# Substitutions in a nanobody directed at a phosphopantetheine-binding protein

The target, a phosphopantetheine-binding protein from Actinomycetes: MSDRITEESFVAAFSAALEEVTEEPLPPGFTLDSKFIDLDLDSMSRLEVITCLEDRLQQVIGDRMLGQSFTPRDLLDALNERSSGEKD

The starting nanobody: QVQLQESGGGLVQAGGSLRLSCAGSGRILRYLFLAWFRQAPGKEREFVSSIIRFFGITVYRDSVKGRFTIARDNAANAVYLQMNSLKPEDTAVYYCAAMRIRKNLVYWGQGTQVTVSS

This is the structural model for those sequences.
């Protein structure tokens, strides 16, 4: 069964991934529509958050998908479009 | 929870080429850095090359730049080291490594012998 990733489950996974890397909760005011660059992290730490997110979601986030994603919502939408389109 | 297995080592004449492969039994894609190290007899293990999970960003030890190329195949869950213009000083056991910044975790393969004869 190929289920959509819900906003709730994605936010939970993203928050947990961020906390794993930074040991801090999701910043106040940061939403799915906030930009990754605004996380006050160096570029390598931001990428490590994405690897932790991949692990928690059991999904592969490719270079093109990541490079075209400026917000967590961009990733969520891209992952759901992949799941709802042609089977991978 | 990754297990790494190197292959592609062997004996080759100076100036020759070899391609090393490292396959993971786990989710090698989950590690930000994949790397090759090498250790010659009586010497310490030394960095050779690394590649980042995303965007193909690579780093090379100066002595191998232009001769060695690291590549990552995420679909095959594997990393490769193409070694050209081999020299006797490249003789070593080559190790694949998967690394996370968090906790400074490094997972090592068992190694594959590369021997370059003069």
């Amino acid at each position: 069964m190929s289920d959509r990733i819900t906003e709730e489950s994605f936010v939970a996974a993203f928050s947990a991934a961020l906390e794993e890397v930074t040991e801090e909760p999701l910043p106040p005011g940061f939403t799915l529509d906030s930009k990754f660059i605004d996380l006050d992290l160096d570029s390598m730490s931001r990428l490590e958050v994405i690897t932790c997110l991949e692990d928690r979601l059991q999904q592969v986030i490719g270079d093109r998908m990541l490079g075209q994603s400026f917000t967590p919502r961009d990733l969520l939408d891209a992952l759901n479009e992949r799941s709802s389109g042609e089977k991978d | 929870q990754v297990q790494l297995q190197e292959s592609g080592g062997g004996l080759v004449q100076a100036g020759g080429s070899l391609r090393l492969s490292c396959a993971g039994s786990g989710r090698i894609l989950r590690y930000l850095f994949l790397a090759w190290f090498r250790q010659a007899p009586g010497k310490e293990r030394e960095f050779v090359s690394s590649i980042i999970r995303f965007f193909g960003i690579t780093v090379y030890r100066d002595s191998v730049k232009g001769r060695f190329t690291i590549a990552r195949d995420n679909a095959a869950n594997a990393v490769y080291l193409q070694m050209n213009s081999l020299k006797p000083e490249d003789t070593a056991v080559y190790y694949c490594a998967a690394m996370r910044i968090r906790k400074n975790l490094v997972y090592w393969g068992q190694g594959t012998q590369v021997t370059v004869s003069s």

The site was largely helical. It combined hydrophobic target residues (V21, M44, L47, I50, L66) with acidic ones (E20, E23, E48, E54, D55, D63), and all three of the binder's complementarity-determining regions (CDRs) contacted it. Numbering is sequential along each chain and follows no antibody scheme.

All structures and binding outcomes were computed rather than measured. Each trial modified the incumbent, the best design up to that point, and was compared with it.

## Trial 1: I to Y at position 52, F to L at position 54

In the binder's CDR2, I52 lay against target M44, and F54 against target L47, I50, T51 and L66. The doubly substituted variant was predicted to be a much weaker binder than the incumbent. It could not be placed reliably on the target. Leucine may have covered the hydrophobic patch poorly, or tyrosine may have crowded M44.

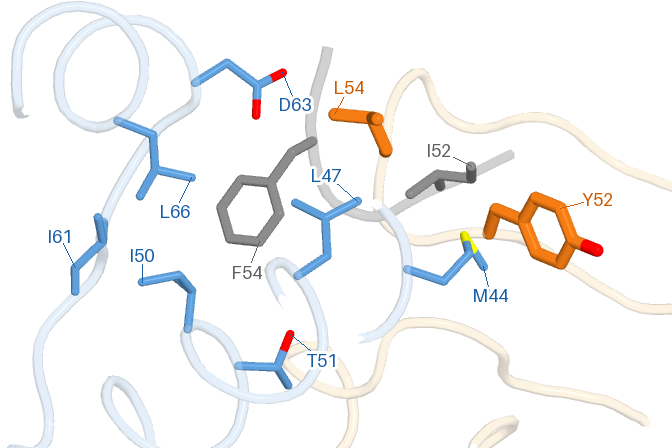
I to Y at position 52 and F to L at position 54 near target M44, L47, I50 and L66, with old side chains gray, new ones orange and target residues blue. Here and below, any dashes link polar atoms that lie close in one sampled model; some don't hold up in repeat predictions, and the text doesn't count them.

## Trial 2: F to W at position 54

Tryptophan alone replaced binder F54 on that patch. This yielded a tighter binder in the prediction and was carried forward. W54 retained target L47, I50 and L66, reached E54, I61 and G62, and hydrogen-bonded to T51. The larger indole ring, with its NH donor, apparently suited this partly polar surface enough to offset the loss of binder L32's contact with T51 and binder R53's hydrogen bond to the I61 backbone.

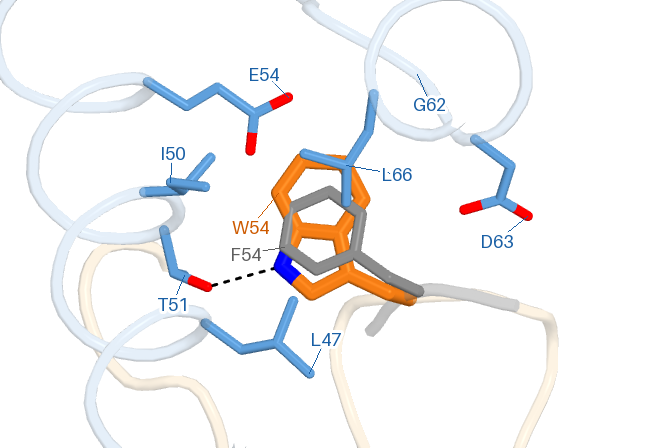
F to W at position 54, with target L47, I50, T51 and L66.

## Trial 3: R to K at position 100, R to Y at position 102

In CDR3, binder R100 formed a salt bridge with target E20 and touched V21. Binder R102 contacted target V21 and T22 and made a backbone hydrogen bond to E48. Calculations indicated that the pair favored complex formation, and the variant became the incumbent.

K100 only grazed target E48, whereas Y102 kept the arginine's contacts and added L41 and S45. A ring plausibly fitted this uncharged surface better, although neither substitution was tested alone.

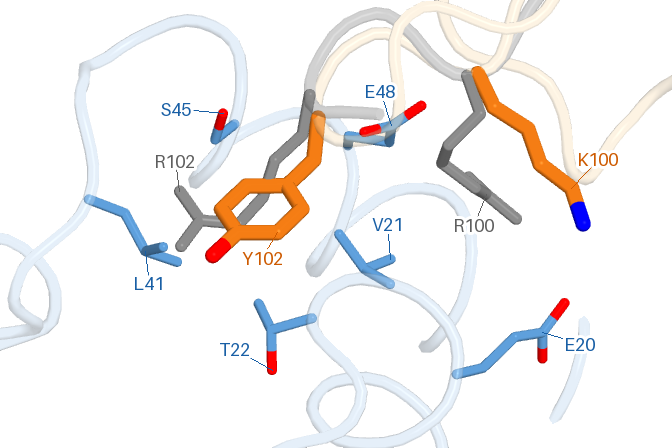
R to K at position 100 and R to Y at position 102, with target E20, V21, T22, L41 and S45.

## Trial 4: R to Y at position 27, I to A at position 52

Binder R27, in CDR1, formed a salt bridge with target D55, while binder I52 by now only brushed target M44. The variant's predicted grip was far looser than before. Y27 skimmed target V60, and A52 made no stable contact. Loss of the charge pair probably contributed, and a new salt bridge from binder K100 to target E20 did not compensate.

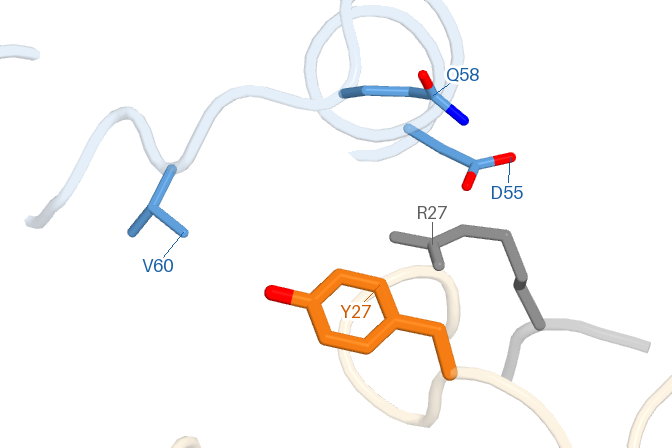
R to Y at position 27, with target D55, Q58 and V60.

## Trial 5: R to S at position 53, Y to S at position 102

Binder R53 rested on target T51 and paired with E54, and binder Y102 covered target V21, T22, L41 and S45. With serine at both positions, modelled engagement waned sharply. No reliable complex emerged, perhaps because serine was too short to replace either the salt bridge or the ring's packing.

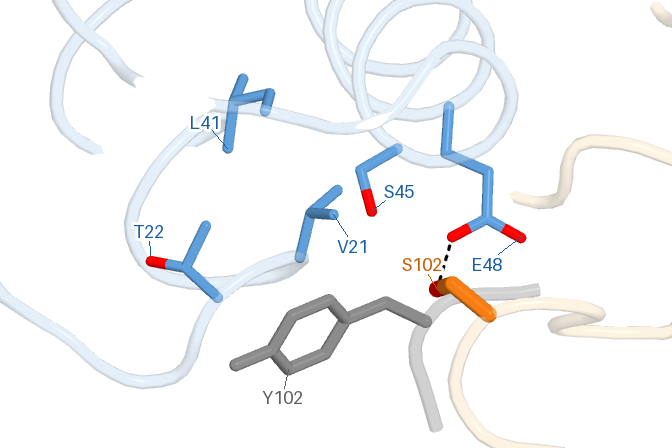
Y to S at position 102, with target V21, T22, L41 and S45.

## Trial 6: R to Q at position 53, W to N at position 54

Amides replaced binder R53, the partner of target E54, and binder W54, which covered the patch around target L47. Predicted binding deteriorated greatly, and the binder's placement was uncertain. Glutamine lacks the charge and asparagine the broad nonpolar face, so either loss could have been responsible.

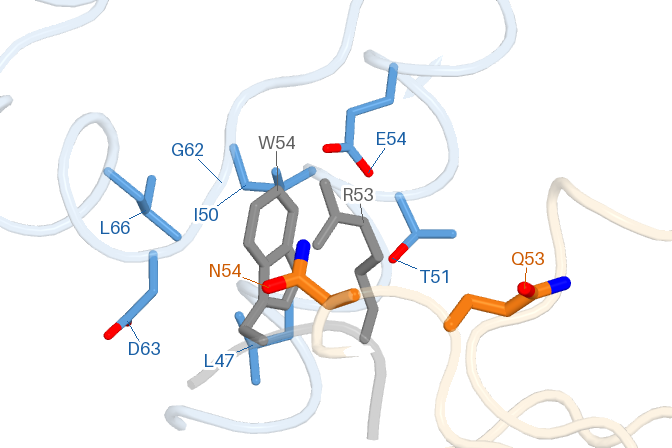
R to Q at position 53 and W to N at position 54, with target L47, I50, E54 and L66.

## Trial 7: R to W at position 30, L to F at position 32

In CDR1, binder R30 bridged target E20 and D55, despite lying near the positive R56. Binder L32 packed against target M44, L47 and E48. The variant was computed to be a far weaker binder. W30 lay on target E54 and D55 without any charge pairing, and F32 lost M44. Added bulk was apparently a poor exchange for those interactions.

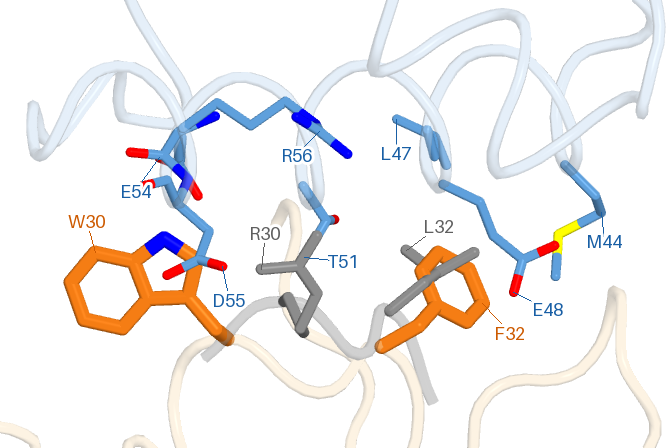
R to W at position 30 and L to F at position 32, with target M44, L47, D55 and R56.

## Trial 8: L to I at position 29, I to F at position 101

Binder L29 lightly touched target T51 and D55. Binder I101, in CDR3, packed against target E48 and hydrogen-bonded to it through the backbone. Together, the substitutions yielded a much looser binder in the model, with no dependable pose. A bulky ring might have disturbed that backbone bond, but the cause remained unresolved.

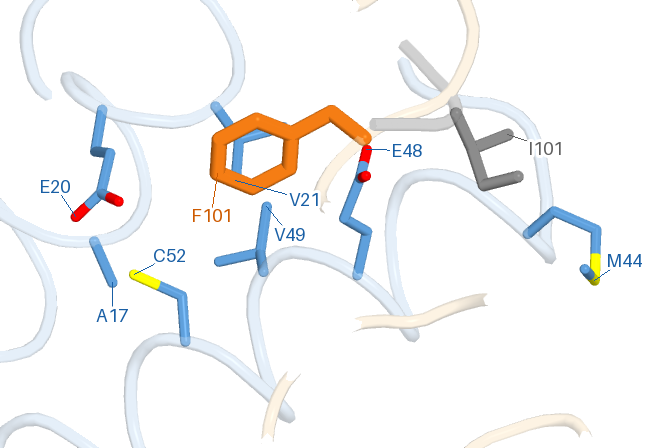
I to F at position 101, overlaid on the earlier design's pose, near target V21, M44 and E48.

## Trial 9: F to V at position 33, Y to F at position 102

Binder F33, in CDR1, had no stable target contact, and binder Y102 occupied the surface from target V21 to S45. Calculations indicated that this pair favored complex formation, and both substitutions were retained. V33 just reached target M44, while F102 reproduced the tyrosine's contacts. The hydroxyl thus seemed dispensable, but the contacts did not explain the gain.

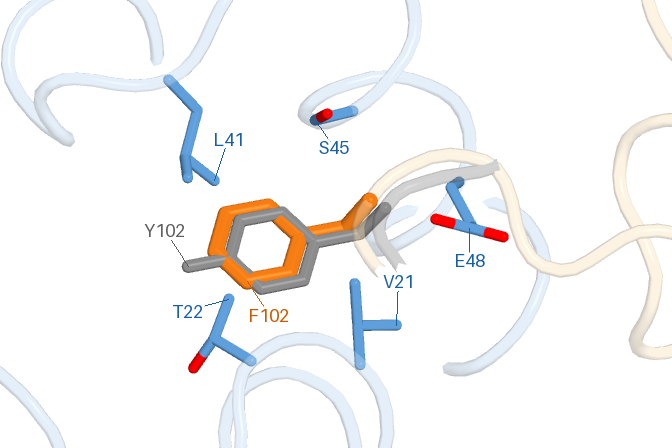
Y to F at position 102, with target V21, T22, L41 and S45.

## Trial 10: R to A at position 27, Y to N at position 31

Binder R27 paired with target D55, and binder Y31, also in CDR1, grazed target T51. The variant's computed grip was much looser, and its position on the target was uncertain. As in trial 4, the lost salt bridge was a plausible cause, though Y31 might also have supported the loop.

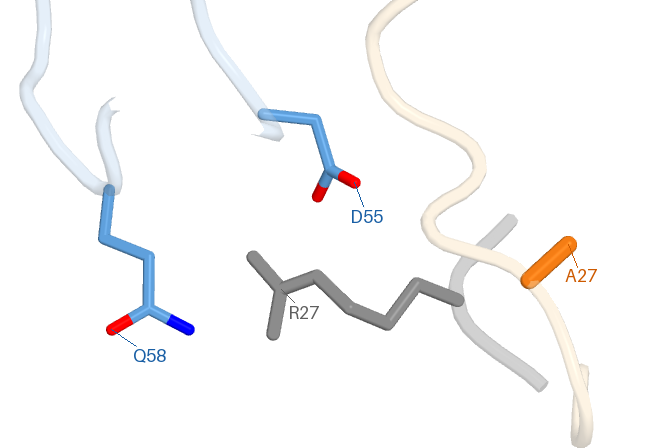
R to A at position 27, overlaid on the earlier design's pose, with target D55 and Q58.

## Trial 11: W to Y at position 54, L to E at position 105

Binder W54 spanned target L47 to L66, whereas binder L105, in CDR3, made no lasting contact. Predicted engagement waned steeply. Y54 hydrogen-bonded to target E54 instead of T51 and lost I61 and G62, while binder R30 lost both salt bridges. E105 made no stable contact, but its negative charge may have been unfavorable near this acidic site.

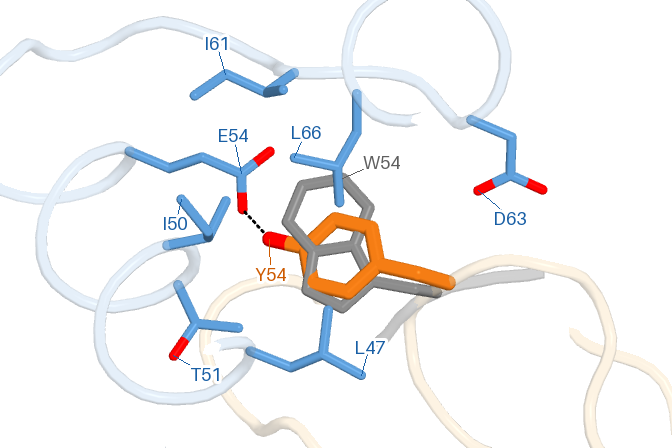
W to Y at position 54, with target L47, T51, E54 and I61.

## Trial 12: F to N at position 55

Binder F55, in CDR2, packed against target D63 and L66 and made a backbone hydrogen bond to D63. With asparagine there, binding was expected to deteriorate severely. No convincing complex was obtained. Since asparagine could in principle make the same backbone bond, this single substitution suggested that the ring's packing was important.

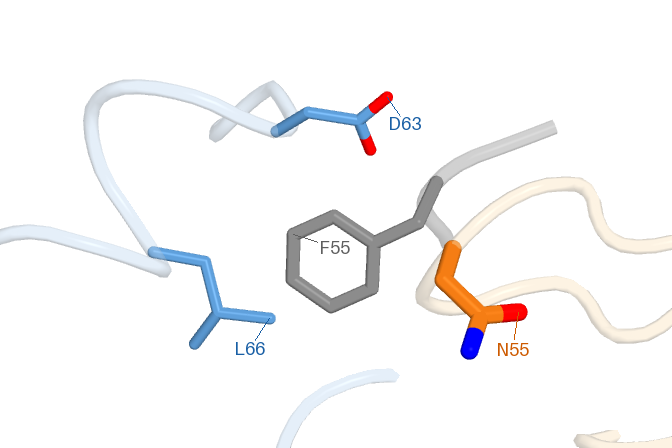
F to N at position 55, overlaid on the earlier design's pose, with target D63 and L66.

## Trial 13: L to G at position 32

Glycine removed the side chain that binder L32 had set against target M44, L47 and E48. The variant was predicted to be a much weaker binder. G32 scarcely touched target E48 and T51, and binder R30 lost its bridge to target E20. The substitution probably left a gap and may have made CDR1 more flexible.

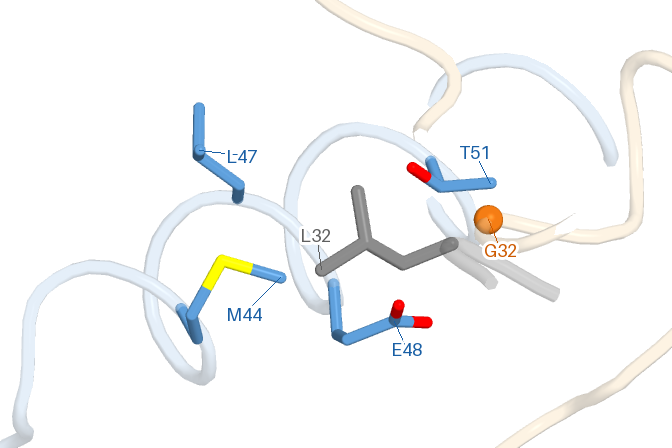
L to G at position 32, with target M44, L47, E48 and T51.

## Trial 14: W to Y at position 54, K to R at position 103

Binder W54 covered the L47 patch. Binder K103, in CDR3, paired with target E23 and hydrogen-bonded to the E20 backbone. The substitutions yielded a looser binder in the prediction. R103 preserved the lysine's contacts, but Y54 again missed target I61 and G62, pointing to the smaller ring as the likelier cause.

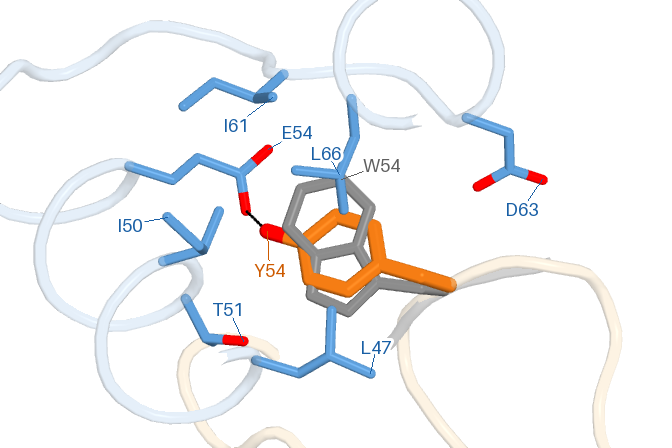
W to Y at position 54, with target I50, T51, I61 and L66.

## Trial 15: L to T at position 32, K to R at position 103

Binder L32 lay against target M44, L47 and E48, and binder K103 engaged target E20 and E23. Calculations indicated that the pair strongly disfavored complex formation. T32 traded packing for hydrogen bonds to target E48 and T51, and R103 now only brushed E20. As with glycine, binder R30 lost its E20 bridge, suggesting that leucine helped to seat CDR1.

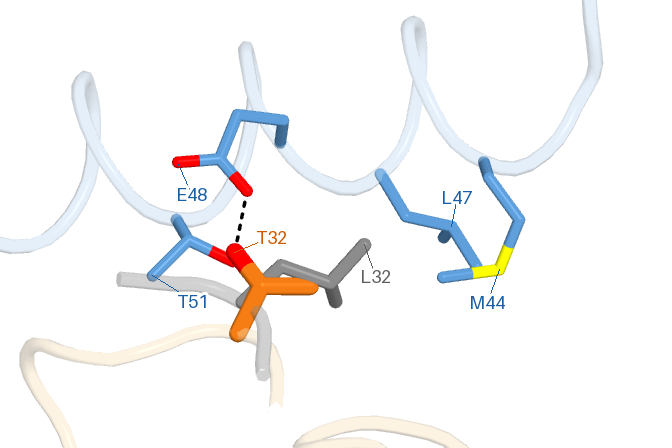
L to T at position 32, with target M44, L47, E48 and T51.

## Trial 16: R to G at position 53, F to Y at position 102

Binder R53 paired with target E54, and binder F102 contacted target V21, T22, L41 and S45. The variant's modelled grip was far looser, and no trustworthy pose was found. Tyrosine had been accommodated at position 102 earlier, so loss of R53 was the more probable cause.

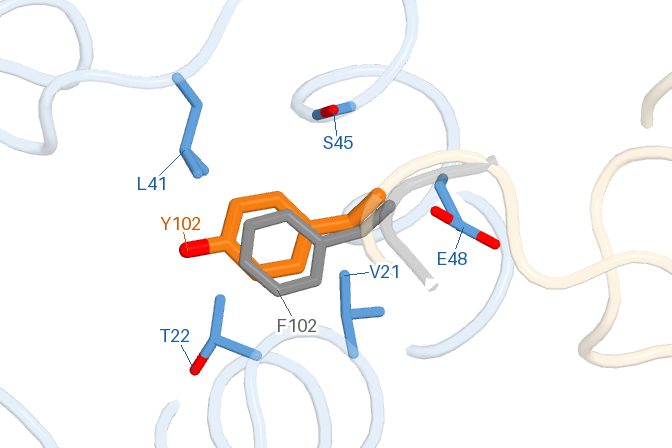
F to Y at position 102, with target V21, T22, L41 and S45.

## The final design

The best design came from trial 9: QVQLQESGGGLVQAGGSLRLSCAGSGRILRYLVLAWFRQAPGKEREFVSSIIRWFGITVYRDSVKGRFTIARDNAANAVYLQMNSLKPEDTAVYYCAAMKIFKNLVYWGQGTQVTVSS

Its net substitutions were F to V at position 33, F to W at position 54, R to K at position 100 and R to F at position 102. It was predicted to bind much better than the starting nanobody, with a confidently modelled interface.

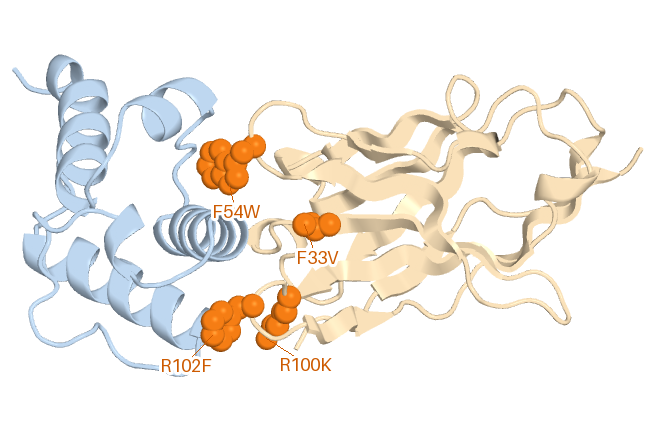
The final complex, with the target pale blue, the binder pale orange and side chains differing from the start as orange spheres.

## What the predictions favored

The predictions favored nonpolar packing supported by positive charges. Binder position 54 did best with tryptophan, which covered target L47, I50, I61 and L66 while hydrogen-bonding to T51. Phenylalanine suited binder position 55, against target L66, and leucine suited position 32, against target M44 and L47. Single substitutions supported all three preferences. Paired substitutions also suggested an aromatic ring at binder position 102, over target V21 and L41, and isoleucine at 101, with both backbones bonded to target E48.

Binder R27 and R30 paired with target D55, R30 also with E20, R53 with E54, and K103 with E23. Every variant lacking one of these arginines fared much worse in the predictions, although each carried a second substitution. The changes to avoid were therefore neutralizing those arginines and placing small or polar side chains at the hydrophobic positions, even where they offered new hydrogen bonds.